The target is a periplasmic heavy metal sensor from Allomuricauda nanhaiensis, possibly one domain of the full protein.

Target sequence: MVFFNVGLSQEDCQLGVGGQDDQVIMEVFQLNDNQKDKLKSWSAELKVRNDILKDRAKHLLKRHEGSSPEVLMTFSKQYKDILDSMKQNALMMDRRLLSTLNAKQYNLYLELCSQLTLRPMYVDRSVDEK

The site is mostly helical, with nonpolar residues such as L61, L72, M73, Y79, L83 and M86 among the lysines K54, K80 and K87. Loop residues from S9 to D21 form another part of it.

The starting minibinder has 89 residues: NKLKKEIIKAFEILKKEGKSKEAIEAFLIAFLILAFGESPEVSEEDKEEFLELLIRGSRKVLEVAKRLLRKIGFTEEEIEEIMKYLEGQ

Predicted complex (target, then binder):
Amino acid sequence: MVFFNVGLSQEDCQLGVGGQDDQVIMEVFQLNDNQKDKLKSWSAELKVRNDILKDRAKHLLKRHEGSSPEVLMTFSKQYKDILDSMKQNALMMDRRLLSTLNAKQYNLYLELCSQLTLRPMYVDRSVDEK
Amino acid sequence: NKLKKEIIKAFEILKKEGKSKEAIEAFLIAFLILAFGESPEVSEEDKEEFLELLIRGSRKVLEVAKRLLRKIGFTEEEIEEIMKYLEGQ
Repeated sequence: MVFFNVGLSQEDCQLGVGGQDDQVIMEVFQLNDNQKDKLKSWSAELKVRNDILKDRAKHLLKRHEGSSPEVLMTFSKQYKDILDSMKQNALMMDRRLLSTLNAKQYNLYLELCSQLTLRPMYVDRSVDEK
Repeated sequence: NKLKKEIIKAFEILKKEGKSKEAIEAFLIAFLILAFGESPEVSEEDKEEFLELLIRGSRKVLEVAKRLLRKIGFTEEEIEEIMKYLEGQ
């Protein structure tokens, strides 16, 4: 009998707005000029928000380097909370871009997520209400 | 190397004290970022890749972490032990 690892969660199907793939996103989804402008603006916003958090996290850990294990556990938890905030900022930008997609673009997103076995993010899309 | 030894020492203390897997994971993530950031063997491109994958929650981060840990001199035994706490569900 083969033991199966059946408890694994499916990864989120992320676009990666503000990473190294913004140009790929524009091309794959054939974003219009308004969508491209929003993508560029949200990528810049993500960088500002997360650079502040990265500096805070670095300062937090450097200040308490060499502390007792109990103190280190407390600051490591605070550090992880900052990383979780950066993740939420990144996911927020992906959801914002997804919310601008028309039906054809969003169906392509869902198809790509399915092909990659990734869990799609479901968003209210403003285009469907025009 | 002194940072590596301090990380391993603190890691073993935390395990002996019975801290939760989540608490130990948070500790390891924080210290890996510090270790990679201070190691000349780790390029800026590697540091950015690791952090991006970590923030996005990508499982690819585990393979990058192993590669970077090897670059800075962790043994395979040490890496396997660390990975037990970083592997996601």

All structures and binding effects here come from computation, and none has been measured. Each design makes replacements in the binder and is compared with the reference, the best design so far, initially the starting one.

What do A23V, F27L and R56Y do together? Binder A23 touches target M73 and F27 touches L72, while R56 hydrogen-bonds to Q14, V17 and A90 and pairs with D94.

Prediction: They diminish binding, and no reliable pose emerges. Losing the arginine's polar network or the phenylalanine's bulk could be responsible. The reference stays.

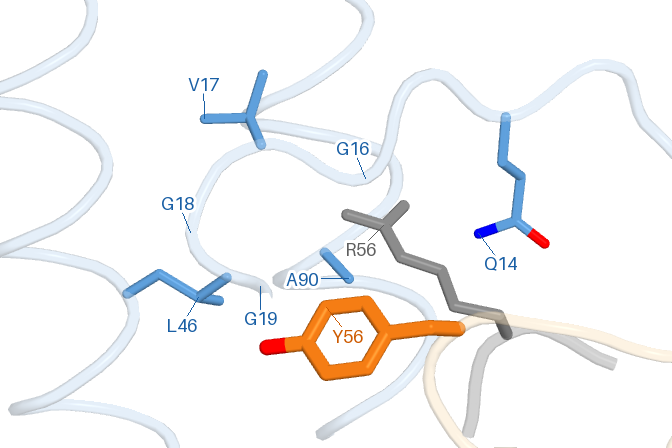
R56Y near target Q14, V17 and A90, with the old side chain gray, the new one orange and target residues blue. These views use one predicted model apiece and draw its polar contacts as dashes; the description keeps to bonds found in a majority of the models.

What about E38D? Binder E38, in helix 2, forms a salt bridge with target K62 but lies near the like-charged E65.

Prediction: Binding is about the same, so E38 stays. The shorter aspartate loses the bridge and remains near E65, while binder I33 gains contact with target L61. The bridge seems to matter little.

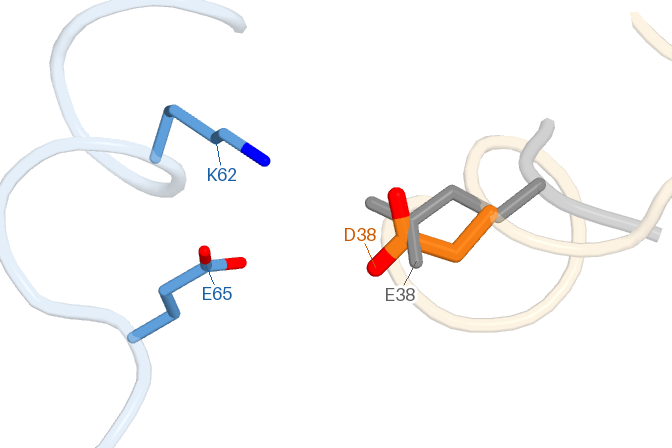
E38D with target K62 and E65.

How does E52N fare? Binder E52, in helix 3, only grazes target G19.

Prediction: It makes little difference and is not kept. Asparagine merely brushes target K54, suggesting a position peripheral to the interface.

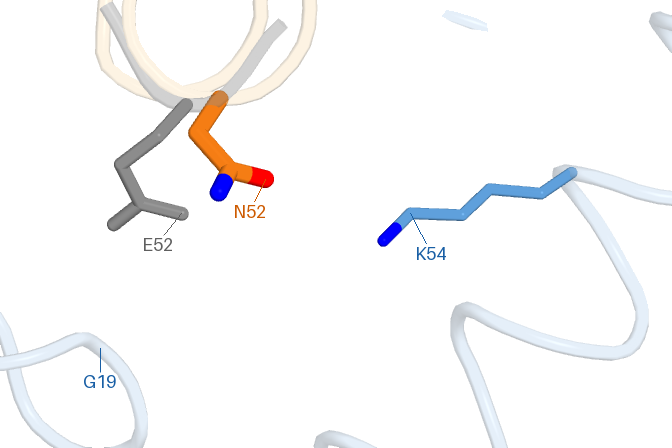
E52N with target G19 and K54.

What follows from I55L, S58E and E80D? Binder I55 rests against target M86 and K87, S58 skims E11, and E80 has no lasting contact.

Prediction: Binding is greatly diminished, with no dependable pose, and all are dropped. Leucine may fit poorly, or the new glutamate may repel target E11.

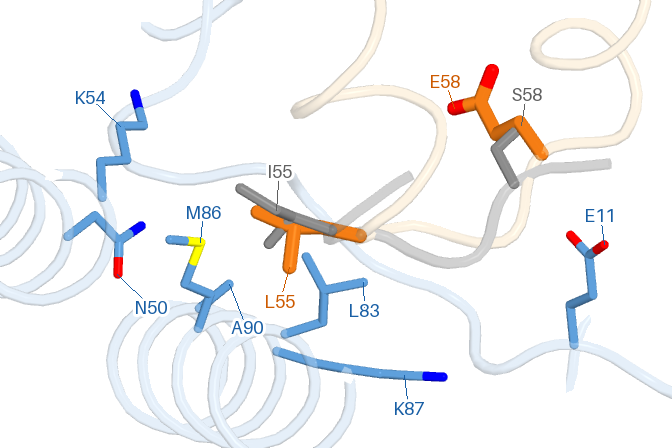
I55L and S58E near target E11, M86 and K87.

And L51Q, R56K and S58M? Binder L51 leans on target K54, R56 hydrogen-bonds to the loop at Q14 and V17, and S58 lies at the edge of E11.

Prediction: The set diminishes binding and is discarded. The pose is uncertain, so the cause is too, though glutamine gives up nonpolar surface and lysine offers fewer hydrogen bonds than arginine.

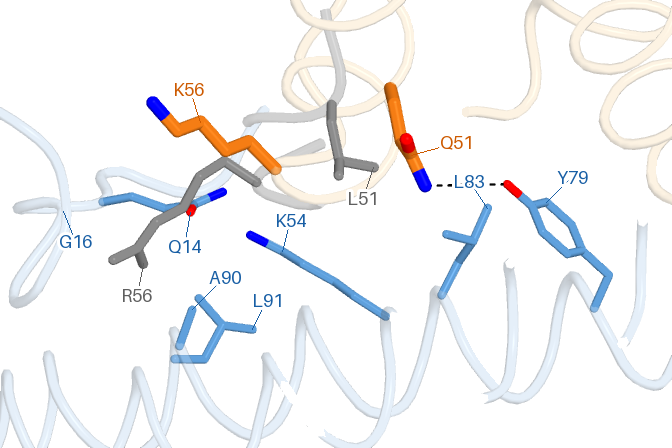
R56K and L51Q near target Q14, K54 and A90.

What happens with F31R? The binder's ring, in helix 2, lies against target L72.

Prediction: This replacement boosts binding and enters the reference. Arginine hardly reaches L72, while binder L34 gains contact with target E65. These contacts do not readily explain the gain.

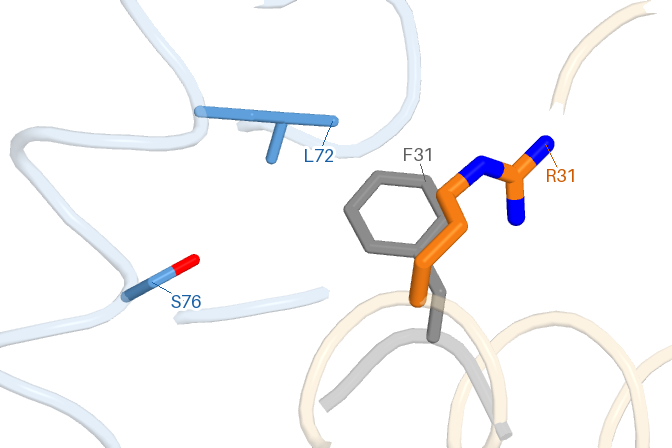
F31R with target L72 and S76.

What is the effect of K19Q? Binder K19 sits in a loop against target M73.

Prediction: Binding is essentially unchanged, and K19 remains. Glutamine also touches M73, and binder I29 picks up target K80. The lysine's charge appears unnecessary for this contact.

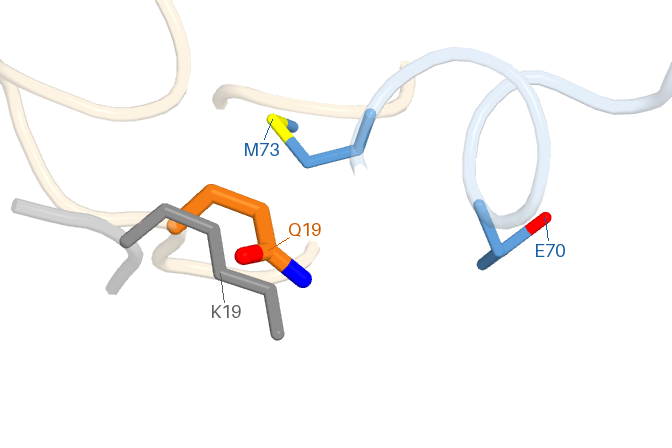
K19Q with target E70 and M73.

How do A23E, I55E and R59Y combine? Binder A23 touches target M73, I55 touches M86 and K87, and R59 hydrogen-bonds to the backbone of S9.

Prediction: Together they boost binding and become the reference, in a shifted pose. E23 keeps M73. E55 lies along target K54 and M86, forms a salt bridge with K54 and makes a backbone hydrogen bond with K87. Y59 settles against E11 and L118. Binder E25 and I29 gain target K80, while A30 loses L61 and Y79. Charge pairing and the ring's broad surface may both help.

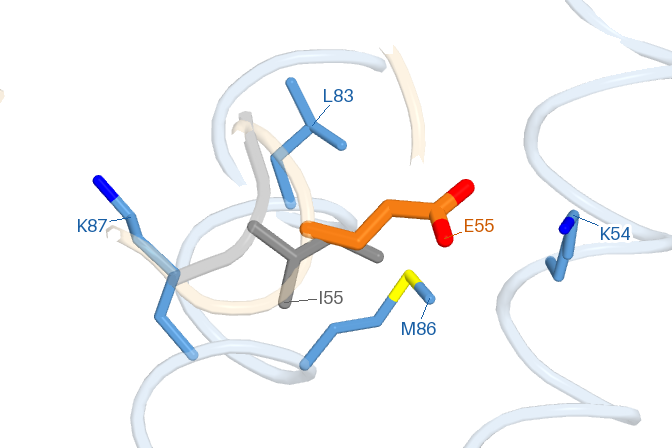
I55E among target K54, L83, M86 and K87.

What if A26P joins the reversions E55I and Y59R? Binder A26 sits against target S76 and K80, E55 pairs with K54, and Y59 touches E11 and L118.

Prediction: Binding is diminished, and the reference holds. P26 keeps alanine's contacts, but I55 loses target K54 and R59 loses L118. Proline may also strain helix 2, so the blame cannot be assigned.

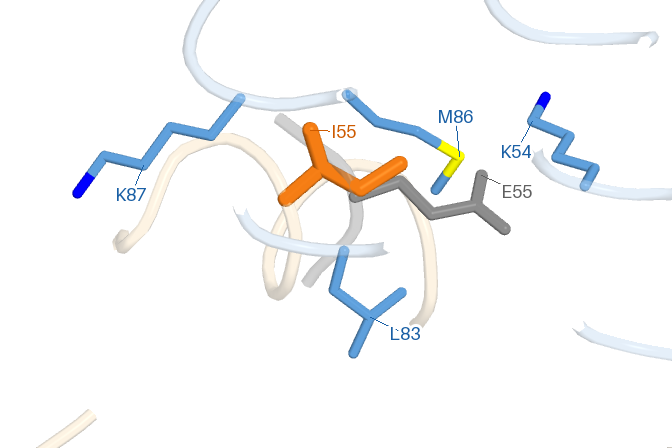
E55I among target K54, L83, M86 and K87.

What does Y59R do alone? The binder's tyrosine, in helix 4, lies against target E11 and L118.

Prediction: It diminishes binding, so tyrosine stays. Arginine only grazes E11 and misses L118, suggesting that aromatic packing serves better here than a charge opposite to E11.

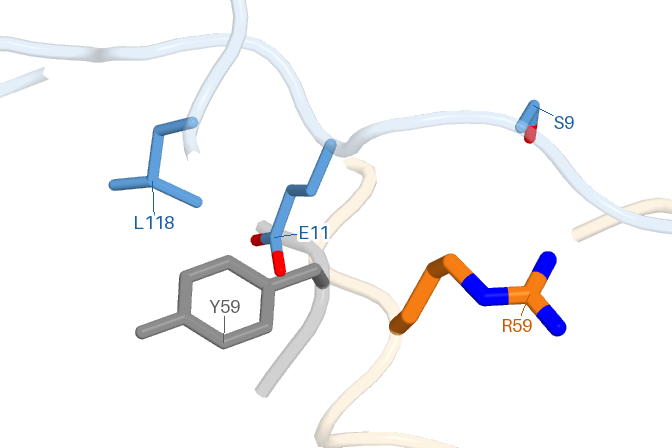
Y59R with target S9, E11 and L118.

What comes of I33L, E52A and R56L? Binder I33 touches target L61 and Y79, and E52 brushes G19 and Q20. R56 touches G16 and hydrogen-bonds to Q14 and V17.

Prediction: The combination boosts binding and is adopted as the reference. L33 keeps both partners, and A52 has no stable contact. L56 rests on target G19 and retains the backbone hydrogen bond to Q14, which needs no arginine side chain. Binder K60 gains a salt bridge with target D21, while E55 loses its bonds to K54 and K87. A better fit to the loop is plausible, but no replacement can be credited alone.

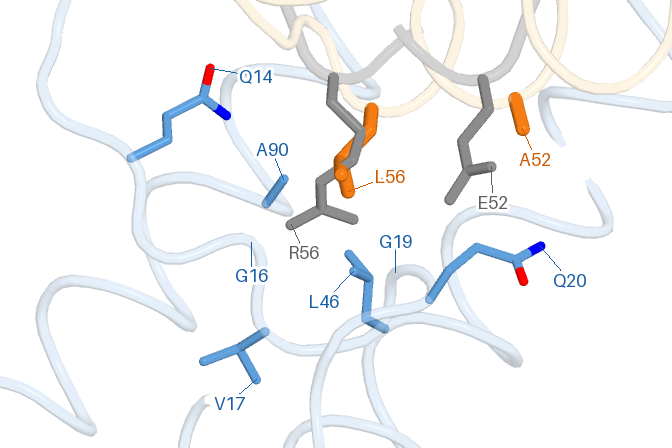
R56L and E52A near target Q14, G16, V17 and G19.

How does the shorter acid of E25D compare? Binder E25, in helix 2, lies alongside target K80.

Prediction: Binding is sharply diminished, and E25 stays, even though aspartate forms a salt bridge with K80. Glutamate's longer chain may pack better, and aspartate generally suits helices less well.

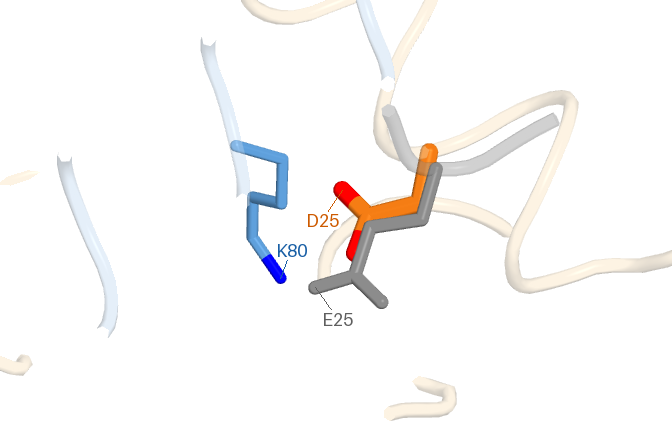
E25D with target K80.

What about L14I, F27V and Q89H? Binder L14 touches target M73, and Q89 skims S9. F27 spans P69, L72 and M73, with a backbone hydrogen bond to S76.

Prediction: They greatly diminish binding and are set aside. I14 keeps M73, and H89 hydrogen-bonds to target Q10. V27 touches M73 and S76 but loses P69, L72 and the hydrogen bond, making the missing ring a likely cause.

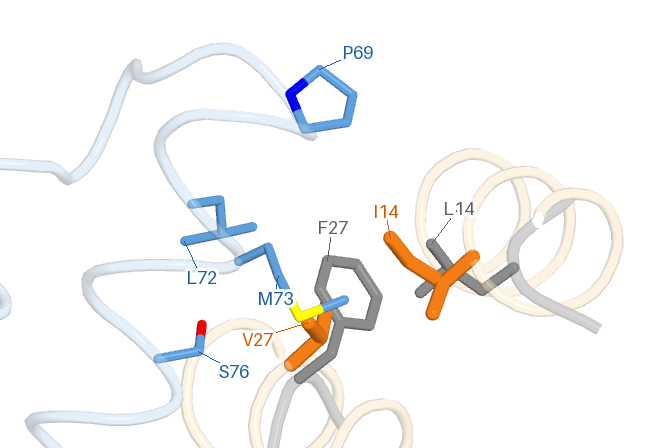
F27V and L14I with target P69, L72, M73 and S76.

What do I29F, Y59R and Q89R bring? Binder I29 rests on target Y79 and K80, Y59 on E11 and L118, and Q89 grazes S9.

Prediction: Binding is much diminished, leaving the reference in place. F29 scarcely meets Y79, R59 pairs with E11 but loses L118, and R89 finds no steady partner. The loss exceeds that seen earlier for Y59R alone, so the bulky F29 may add to it.

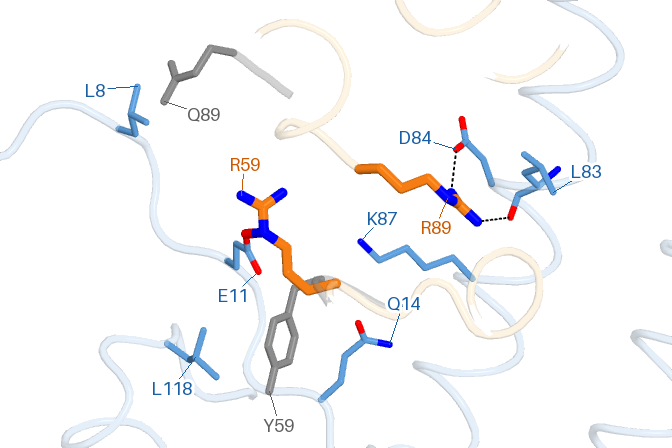
Y59R and Q89R near target E11, Q14 and L118.

What does A30T change? Binder A30, in helix 2, faces target S76.

Prediction: Binding stays about level, and alanine is retained. Threonine keeps S76 and adds F75, so there seems to be room for a slightly larger residue, without clear benefit.

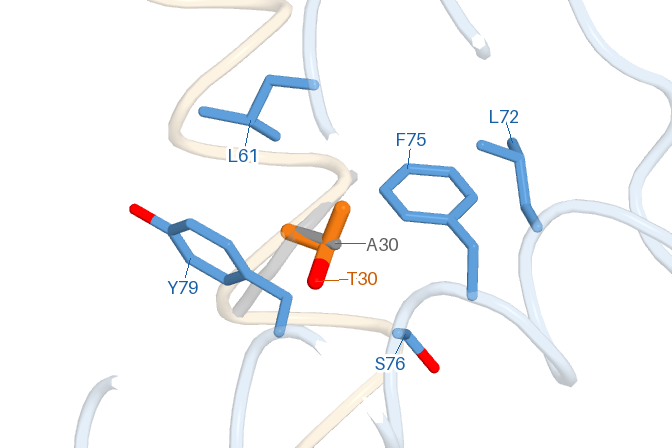
A30T with target F75, S76 and Y79.

How do L54A, E55S and E80Q fare? Binder L54 touches target L83, E55 lies along K54 and M86, and E80 makes no lasting contact.

Prediction: They strongly diminish binding, give no trustworthy pose and are dropped. Shortening the neighboring side chains in helix 3 probably removes too much contact surface.

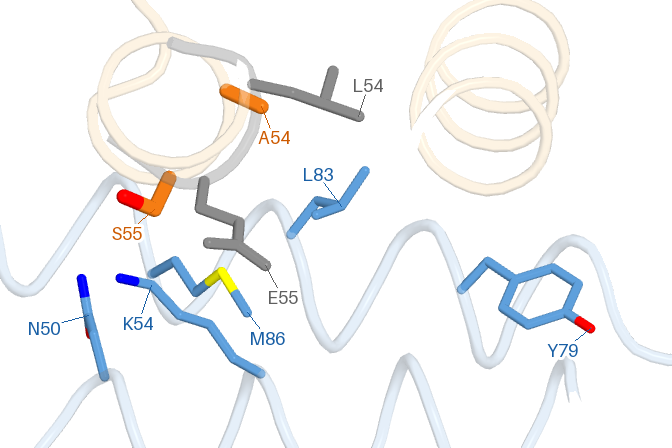
E55S and L54A near target K54, L83 and M86.

What does L54N do on its own? Binder L54 makes a nonpolar contact with target L83.

Prediction: Binding is greatly diminished, so leucine stays. Asparagine hardly touches L83, and gains elsewhere, including a restored salt bridge from binder E55 to target K54, do not compensate. The position appears to need nonpolar bulk.

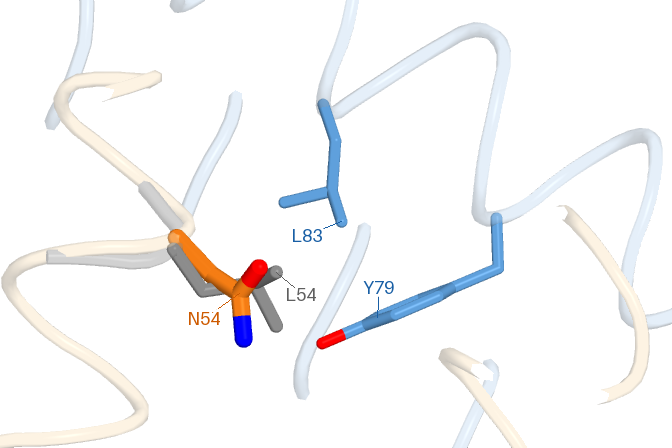
L54N with target Y79 and L83.

What follows from L56Q, S58Q and K60E? Binder L56 touches target G19 and bonds through its backbone to Q14, S58 brushes Q14, and K60 pairs with D21.

Prediction: This set steeply diminishes binding and is not kept. No reliable pose is found. Reversing the charge opposite D21 is a plausible cause, though the glutamines may contribute.

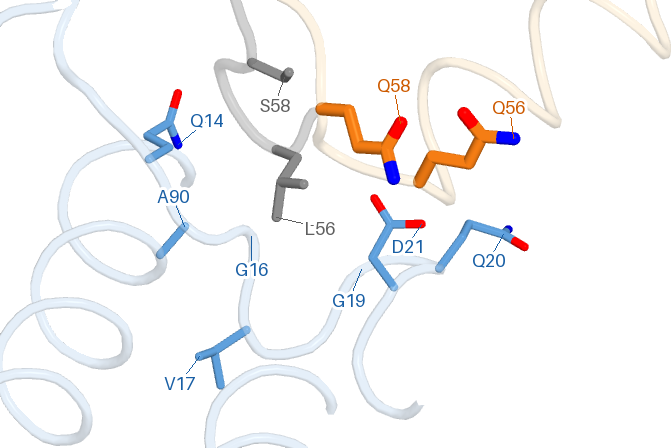
L56Q and S58Q, laid onto the earlier design's pose, near target Q14, G19 and D21.

What is the effect of E55L? Binder E55 lies against target K54 and M86.

Prediction: It greatly diminishes binding and leaves the pose uncertain, so glutamate stays. Leucine cannot complement the charge of K54, but isoleucine held a pose here earlier, so shape probably matters too.

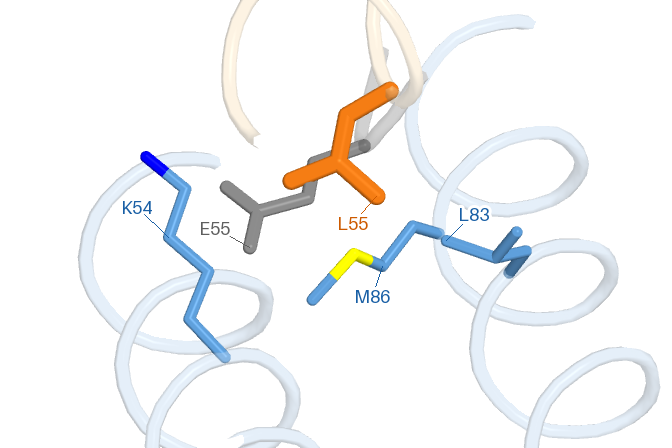
E55L with target K54, L83 and M86.

The best design overall carries A23E, F31R, I33L, E52A, I55E, R56L and R59Y. It is predicted to bind far better than the starting design, with a confidently modelled interface.

Final sequence: NKLKKEIIKAFEILKKEGKSKEEIEAFLIARLLLAFGESPEVSEEDKEEFLALLELGSYKVLEVAKRLLRKIGFTEEEIEEIMKYLEGQ

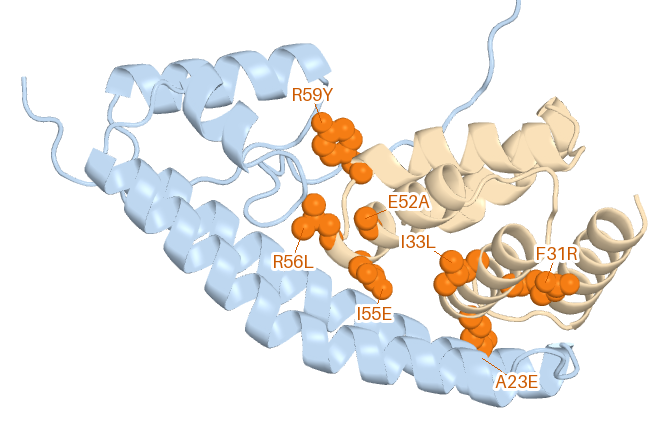
The final complex, with the target pale blue, the binder pale orange and side chains that differ from the start as orange spheres.

Against this target, the predictions favor nonpolar side chains on the helical surface: binder F27 across target P69, L72 and M73, I29 and L33 at Y79, and L54 on L83. They favor glutamate at binder positions 25 and 55, alongside target K80 and K54, and arginine over phenylalanine at 31. At the target's loop, tyrosine is preferred at binder 59, reaching E11 and L118. Binder L56, with its backbone bond to Q14, and K60, opposite D21, also belong to the favored interface, although their support, like that for F27 and I29, comes from combined replacements. Binder positions 19, 30, 38 and 52 tolerate the modest changes tried.

The predictions argue against aspartate at binder 25, asparagine at 54, leucine at 55 and arginine at 59, and more tentatively against a smaller residue at 27 or an acid at 60. They do not favor trading close packing for a salt bridge.